The target was the chaperone NapD from Azoarcus sp.

Target sequence: MLEDIEVHVTGVLVQALPDHVQAVCVAVANFPEAEVCAVSETGKLVVVCECASADETLALLDRIRDLAGVANVALVYQHTETGAEMDEEINDEADPPRVH

Starting binder: SSIRWMVRFFGEIFEFMADDYGDEFEEVFEALSPEDKEEFEREMEKLFEKLENEGRKSRREQVRVFKEFVKIFAKFIKKAKEKR

Predicted complex (target, then binder):
Amino acid sequence: MLEDIEVHVTGVLVQALPDHVQAVCVAVANFPEAEVCAVSETGKLVVVCECASADETLALLDRIRDLAGVANVALVYQHTETGAEMDEEINDEADPPRVH
Amino acid sequence: SSIRWMVRFFGEIFEFMADDYGDEFEEVFEALSPEDKEEFEREMEKLFEKLENEGRKSRREQVRVFKEFVKIFAKFIKKAKEKR
């Protein structure tokens, strides 16, 4: 199976309304591109997303924003790997993460 | 590089999760019990070793280790807030 040429990894911070925290967690967890990595008692979620394109990333964030009980969604970091960067990072002689 | 984006993201996570607590990471860490501090250090050390050994082998593994870092960090911020 061929791997994706591009991987967009984004860090997303979600604020859910107090009475919707669990429902938002369940809904976000059902998106195959998203993983809820942390939840606070005050409804703060840390979500890590993996998408194949910038367009898919933005669409996913919009879907999260549209969920009932979501008060805020902030993208705090996005990292994209390309085919060239993946080739450099996979060789057997890789040192600690100083690629250039 | 991989490390720079992890460091930046962890900073944002810390501020977001600690927001209600109103403290810097040092203050959150000092609120942990001795047992929780030791557990945190062990889990972080294990993940750093994993990152050095397995994370250099593939991007998918680097992302997996990164998600584990996020989960551990958030877990201990929550524990510190509950103790206070």

Every structure and outcome described here came from prediction, and none was measured.

The first variant made two swaps in the binder, Asp20→Ala and Phe66→Met. Asp20, in helix 1, had hydrogen-bonded to target Thr42 and formed a salt bridge with target Lys44, while Phe66, in helix 4, had grazed target Val48. For predicted binding, the pair was inconsequential, and the starting design remained the incumbent, the best so far. The variant could not be placed reliably on the target, so this only hinted that Asp20's polar contacts were dispensable.

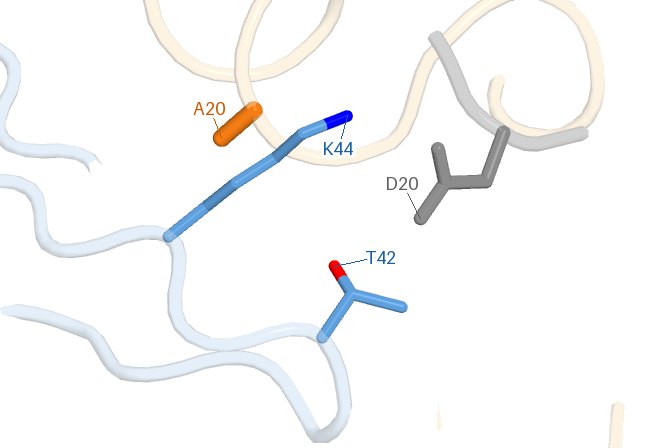
Asp20→Ala overlaid on the earlier pose, with the old side chain gray, the new one orange, and target Thr42 and Lys44 blue. In every panel, a dashed line is a polar contact in that particular model; only those that persist from model to model count as bonds in the text.

Next came Arg8→Ala in helix 1 and Lys78→Leu in helix 4. Arg8 had rested against target Tyr77, and Lys78 had lacked a consistent partner. The binder bearing both was predicted to outperform the incumbent and replaced it. Ala8 made no lasting contact, while Leu78 brushed target Val39. Leucine may have suited that nonpolar neighbor better than lysine did, though either swap could have supplied the gain.

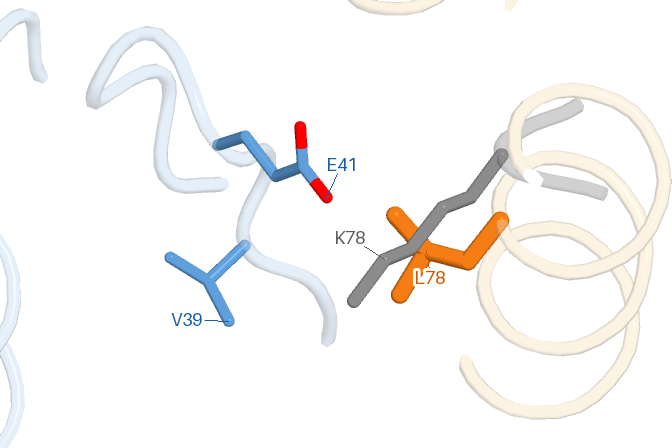
Lys78→Leu beside target Val39 and Glu41.

Phe9→Lys and Met17→Pro both altered helix 1. Phe9 had nestled among target Gly11, Val48, Val76 and Tyr77, and Met17 had lain against target Ser40 and Val46. The computed verdict was a probable loss in affinity, and the incumbent stayed. No trustworthy pose emerged, but chemistry suggested two causes: lysine brought a charge to a largely hydrophobic patch, and proline, lacking a backbone amide hydrogen, may have disrupted the helix.

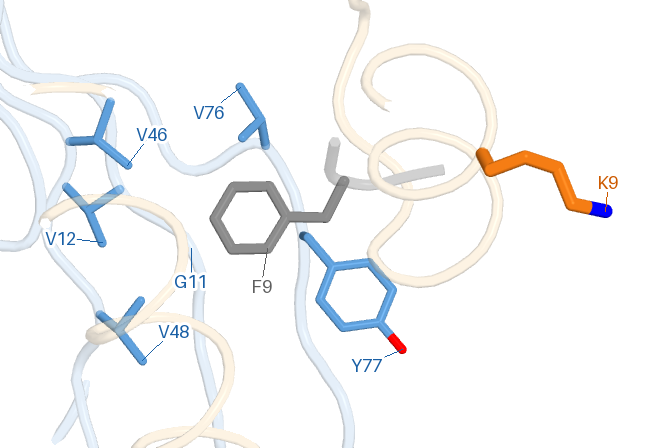
Phe9→Lys overlaid on the earlier pose, near target Gly11, Val48, Val76 and Tyr77.

Another variant combined Phe16→Leu, Asp20→Asn and Arg60→Lys. In helix 1, Phe16 had covered target Leu13, Lys44 and Leu45, and Asp20 had engaged target Thr42 and Lys44. In helix 4, Arg60 had made a backbone hydrogen bond with target Met86 and a salt bridge with target Asp87. As a result of the swaps, predicted affinity fell sharply, and they were dropped. The new contacts were uncertain. Each swap looked conservative, but losing an aromatic ring, a negative charge and arginine's broad guanidinium group together may have weakened several parts of the interface.

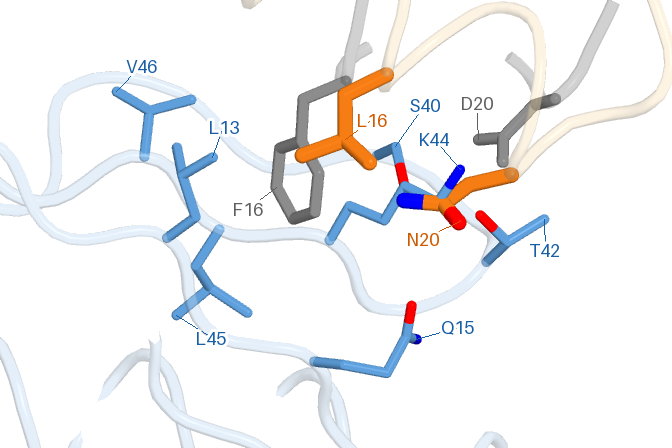
Phe16→Leu and Asp20→Asn overlaid on the earlier pose, near target Leu13, Thr42, Lys44 and Leu45.

Ser58→Gln and Arg59→Ile sat where a binder loop entered helix 4. Ser58 had hydrogen-bonded to the backbone of target Met86 and touched target Asp87. Arg59 had lain along target Glu81, Glu85 and Met86, with a salt bridge to the first and a backbone hydrogen bond to the last. For modelled binding, the pair was very harmful and was discarded. With no dependable pose, the cause was unclear. Glutamine may have been too long to reproduce serine's hydrogen bond, just as the neighboring salt bridge was removed.

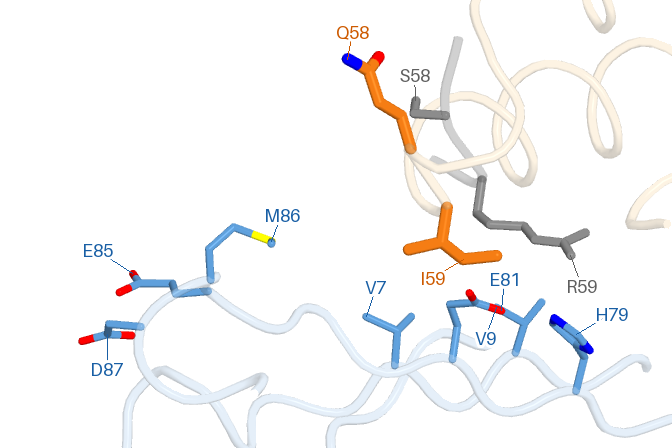
Ser58→Gln and Arg59→Ile with target Glu81, Glu85, Met86 and Asp87.

Trp5→Tyr and Phe9→Tyr exchanged aromatic rings in helix 1. Trp5 had leaned on target Tyr77 and His79, and Phe9 on target Gly11, Val48, Val76 and Tyr77. The binder bearing both tyrosines underperformed the incumbent in the prediction and was set aside. Tyr5 kept only target Tyr77, and Tyr9 only target Val76 and Tyr77. The added hydroxyl at position 9 plausibly fitted the nonpolar surface poorly, although the swap at position 5 could have contributed.

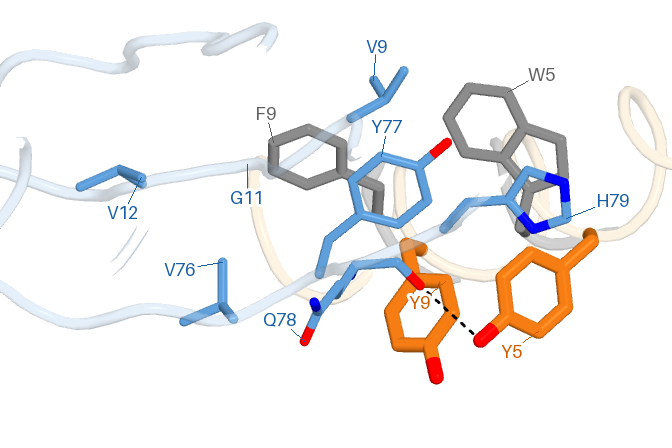
Trp5→Tyr and Phe9→Tyr with target Gly11, Val76, Tyr77 and His79.

Asp19→Tyr, Lys67→Asn and Lys71→Arg followed. Asp19, in helix 1, had only skimmed target Lys44. In helix 4, both lysines had formed salt bridges with target Glu35 and touched target Cys37, and Lys67 had also paired with target Glu50 and contacted target Val48. The prediction pointed to a large loss in affinity, so none was kept. The pose was unresolved, but a short, neutral asparagine probably could not replace a lysine spanning two carboxylates. The other swaps may have added to the cost.

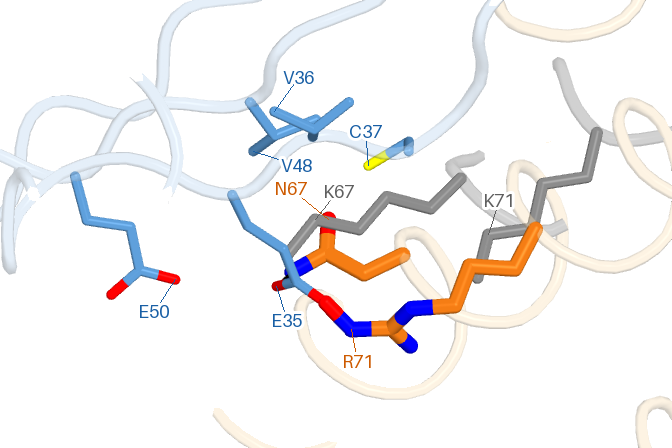
Lys67→Asn and Lys71→Arg with target Glu35, Cys37, Val48 and Glu50.

Arg59→Glu and Val70→Tyr both changed helix 4, where Arg59 had paired with target Glu81 and Val70 had sat against target Cys37 and Val46. With these swaps, computed affinity decreased steeply, and the incumbent stood. No reliable placement was found. Glutamate may have been repelled by the acidic stretch around target Glu81, and tyrosine may have been too bulky for valine's space.

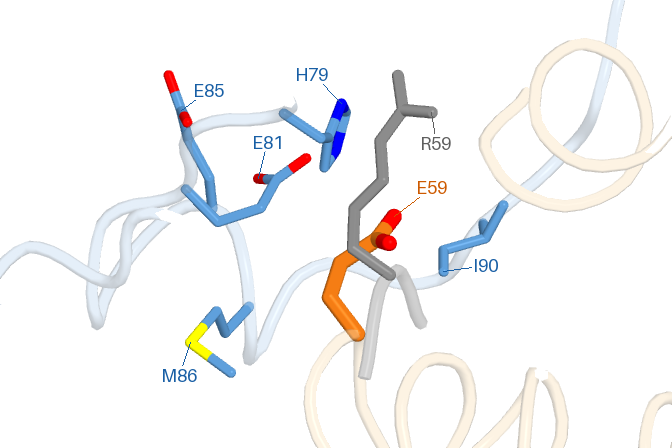
Arg59→Glu with target Glu81, Glu85 and Met86.

Trp5→Phe and Met17→Leu were tried together in helix 1. Trp5 had touched target Tyr77 and His79, and Met17 target Ser40 and Val46. For predicted binding, the pair was beneficial, and this variant became the incumbent. Phe5 retained both partners, while Leu17 kept only target Val46. Binder Lys67 also lost target Cys37, and binder Val70 lost target Val46. The contacts therefore did not explain the gain, though leucine's helix-friendly, hydrophobic side chain seemed a reasonable match for a valine.

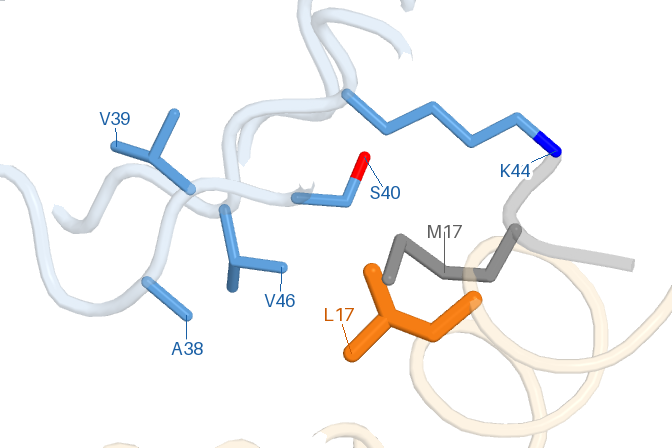
Met17→Leu with target Ser40, Lys44 and Val46.

The next variant carried Phe5→Met, Gly11→Lys and Val63→Ile. Phe5 had contacted target Tyr77 and His79, the binder's Gly11 had no regular partner, and Val63, in helix 4, had met target Val9 and Glu50. The binder bearing all three was computed to outperform the incumbent and took its place. Met5 touched only target Tyr77, Lys11 stayed off the target, and Ile63 kept valine's partners. Binder Phe9 lost target Val48, and binder Glu82 no longer sat near the like-charged target Glu41. Isoleucine may have filled its site better, or replacing a flexible glycine may have steadied helix 1.

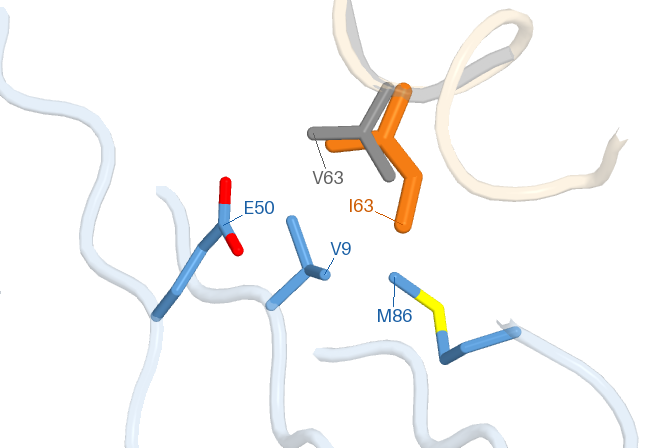
Val63→Ile near target Val9, Glu50 and Met86, with the old binder overlaid on the new pose.

Lys57→Asp was then paired with Arg59→Ile. Lys57, in helix 3, had made no stable target contact, whereas Arg59 had bridged to target Glu81 and lain against target Glu85 and Met86. After the swaps, predicted affinity held, and the incumbent was retained. The pose shifted: Ile59 met target Glu81 and Thr82, binder Ile63 reached target Val7, and binder Phe16 lost a backbone hydrogen bond to target Lys44. New packing may have offset the missing salt bridge. The earlier loss involving Arg59→Ile thus probably depended on Ser58→Gln or on the surrounding sequence.

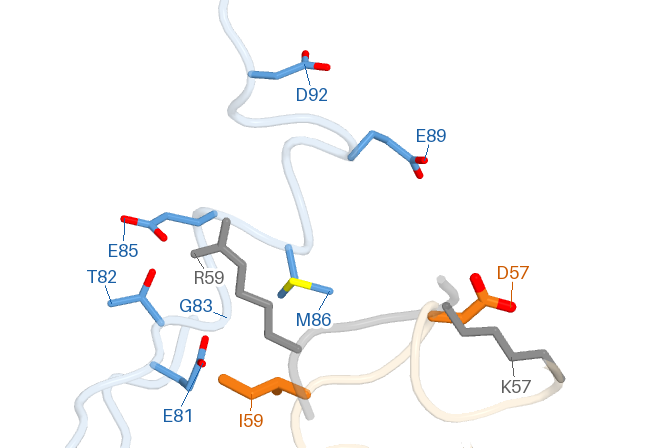
Lys57→Asp and Arg59→Ile with target Glu81, Thr82, Glu85 and Met86.

Met5→His and Val70→Ile came next. Met5 had rested on target Tyr77, and Val70 on target Cys37 and Val48. The modelling suggested no real difference in affinity, and neither was carried forward. His5 still touched target Tyr77, while Ile70 kept only target Cys37. Position 5 appeared permissive, and position 70 seemed to accept an extra carbon without profiting from it.

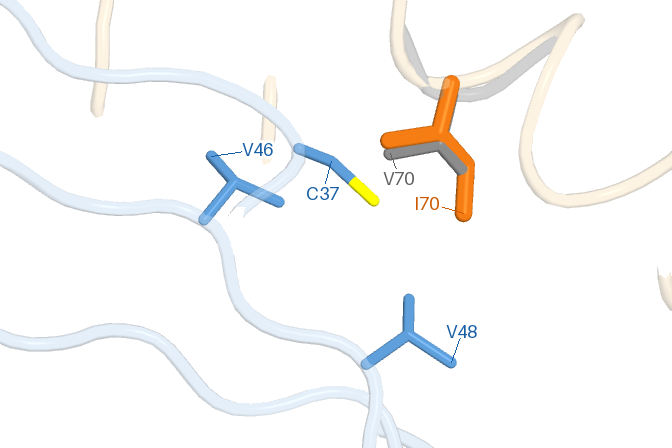
Val70→Ile with target Cys37, Val46 and Val48.

Phe9→Ile and Phe16→Trp reshaped two helix 1 side chains. Phe9 had covered target Gly11, Val76 and Tyr77, and Phe16 had pressed against target Leu13 and Lys44, with a backbone hydrogen bond to the latter. For expected binding, the combination was severely harmful and was rejected. The variant had no credible pose to inspect. Branched isoleucine may have been a poor substitute for a flat ring lying over a glycine, and tryptophan may have crowded its site.

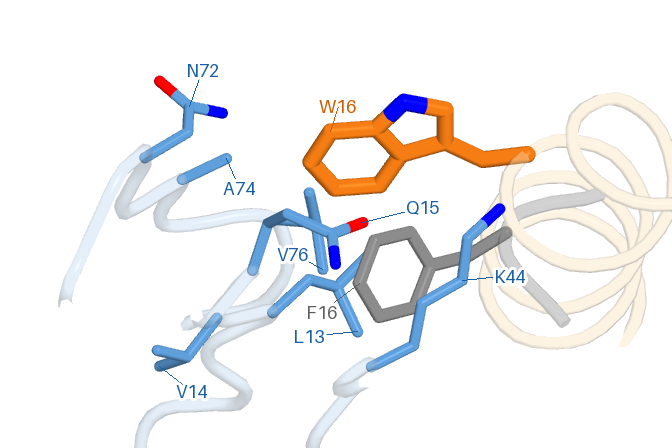
Phe16→Trp overlaid on the earlier pose, near target Leu13, Gln15 and Lys44.

Val7→Met in helix 1 and Phe40→Tyr in helix 3 changed residues with no persistent target contact. The binder bearing them was predicted to outperform the incumbent and succeeded it. Neither new side chain engaged the target, although binder Ser58 gained contact with target Asp87 and binder Met5 lost target Tyr77. These contacts offered no clear explanation, but an effect on the binder's own fold was possible.

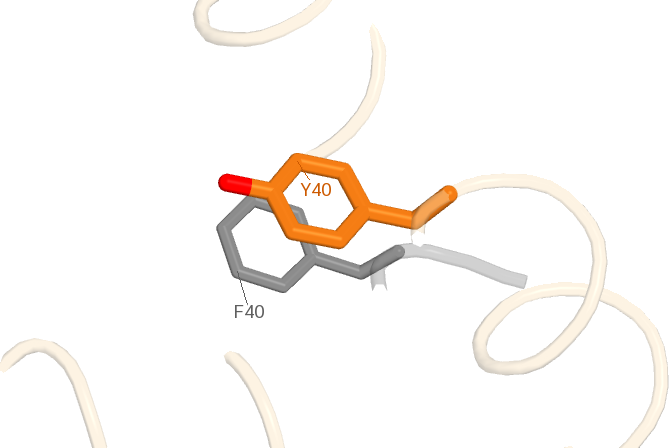
Phe40→Tyr, with no target residue near enough to draw.

Lys67→Leu, Leu78→Ile and Glu82→Asp all lay in helix 4. Lys67 had formed salt bridges with target Glu35 and Glu50 and touched target Val48, Leu78 had met target Ser40, and Glu82 had again been near target Glu41. The computed reading was a probable loss in affinity, so the incumbent stayed. Leu67 kept only target Val48, while Ile78 and Asp82 retained their predecessors' neighbors. Binder Arg56 gained a salt bridge with target Glu89, and binder Ser58 lost target Asp87. Removing Lys67's charge was the likeliest cause, consistent with the earlier variant carrying asparagine there.

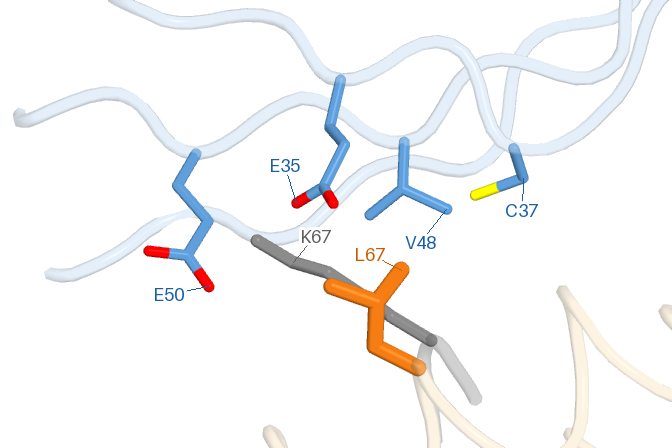
Lys67→Leu with target Glu35, Cys37, Val48 and Glu50.

Ser1→Glu, Glu12→Met and Ile63→Tyr were combined next. The terminal Ser1 had no steady partner, Glu12 in helix 1 had touched target Val76, and Ile63 had sat against target Val9 and Glu50. As a result of the swaps, modelled affinity decreased, and they were not kept. Glu1 stayed free and Met12 retained target Val76. Tyr63 reached target Val9, Val48 and Met86, but both it and binder Lys67 lost packing against target Glu50. The larger ring may have disturbed that site despite finding new neighbors.

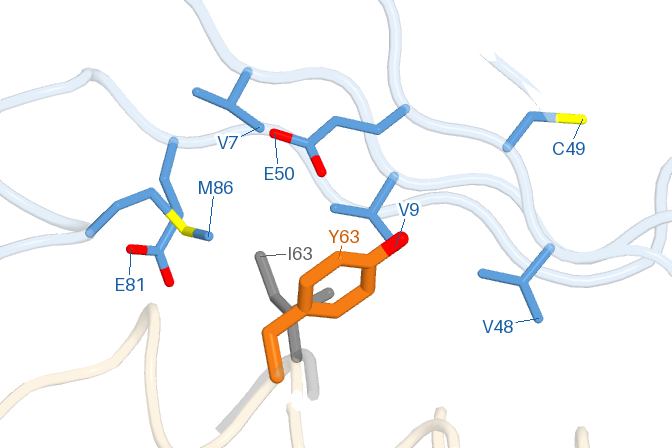
Ile63→Tyr with target Val9, Val48, Glu50 and Met86.

Glu24→Asp, in a loop, and Ala31→Leu, in helix 2, replaced residues that had not consistently touched the target. For predicted binding, the pair was inconsequential, and the incumbent remained. The pose shifted and binder Ser58 lost target Asp87, but both new residues stayed off the interface, which was probably why they mattered little.

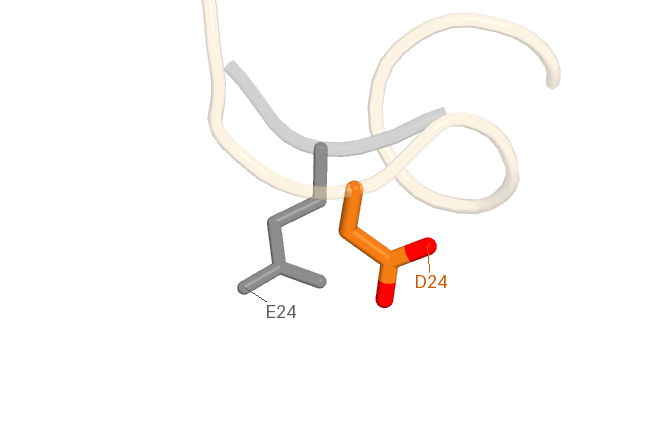
Glu24→Asp with the old binder overlaid on the new pose and no target residue near enough to draw.

The best design overall was the variant that introduced Val7→Met and Phe40→Tyr. Relative to the start, it also carried Trp5→Met, Arg8→Ala, Gly11→Lys, Met17→Leu, Val63→Ile and Lys78→Leu. It was predicted to bind far better than the starting binder, with a confidently modelled interface.

Final binder: SSIRMMMAFFKEIFEFLADDYGDEFEEVFEALSPEDKEEYEREMEKLFEKLENEGRKSRREQIRVFKEFVKIFAKFILKAKEKR

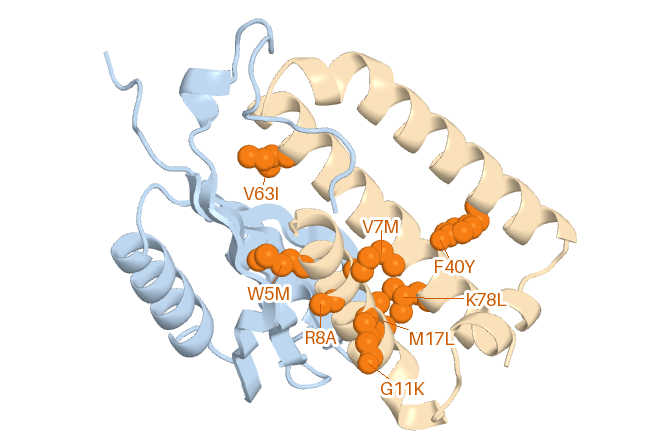
The final complex, with the target pale blue, the binder pale orange, and side chains that differ from the start as orange spheres.

The predictions favored a binder that met NapD with helices 1 and 4. On helix 1, they favored phenylalanine at position 9, over target Gly11, Val76 and Tyr77, and at position 16, against target Leu13 and Lys44, with aliphatic Ile13 and Leu17 on target Val46. On helix 4, they favored modest branched side chains at position 63, by target Val9, and position 70, by target Cys37, with Phe66 against target Val9 and Tyr77.

Around this hydrophobic center, the favored design matched charges. Binder Lys67 paired with target Glu35 and Glu50, Lys71 with target Glu35, Arg59 with target Glu81, Arg60 with target Asp87, and Asp19 with target Lys44. Arg59 was replaceable in one setting, position 5 accepted varied side chains, and swaps away from the interface could also help.

Because every variant combined swaps, the cautions for single positions were inferences. The predictions argued against replacing Phe9 or Phe16, neutralizing Lys67, placing tyrosine at position 63 or 70, putting proline in helix 1, making position 59 acidic, or changing Ser58 and Arg59 together.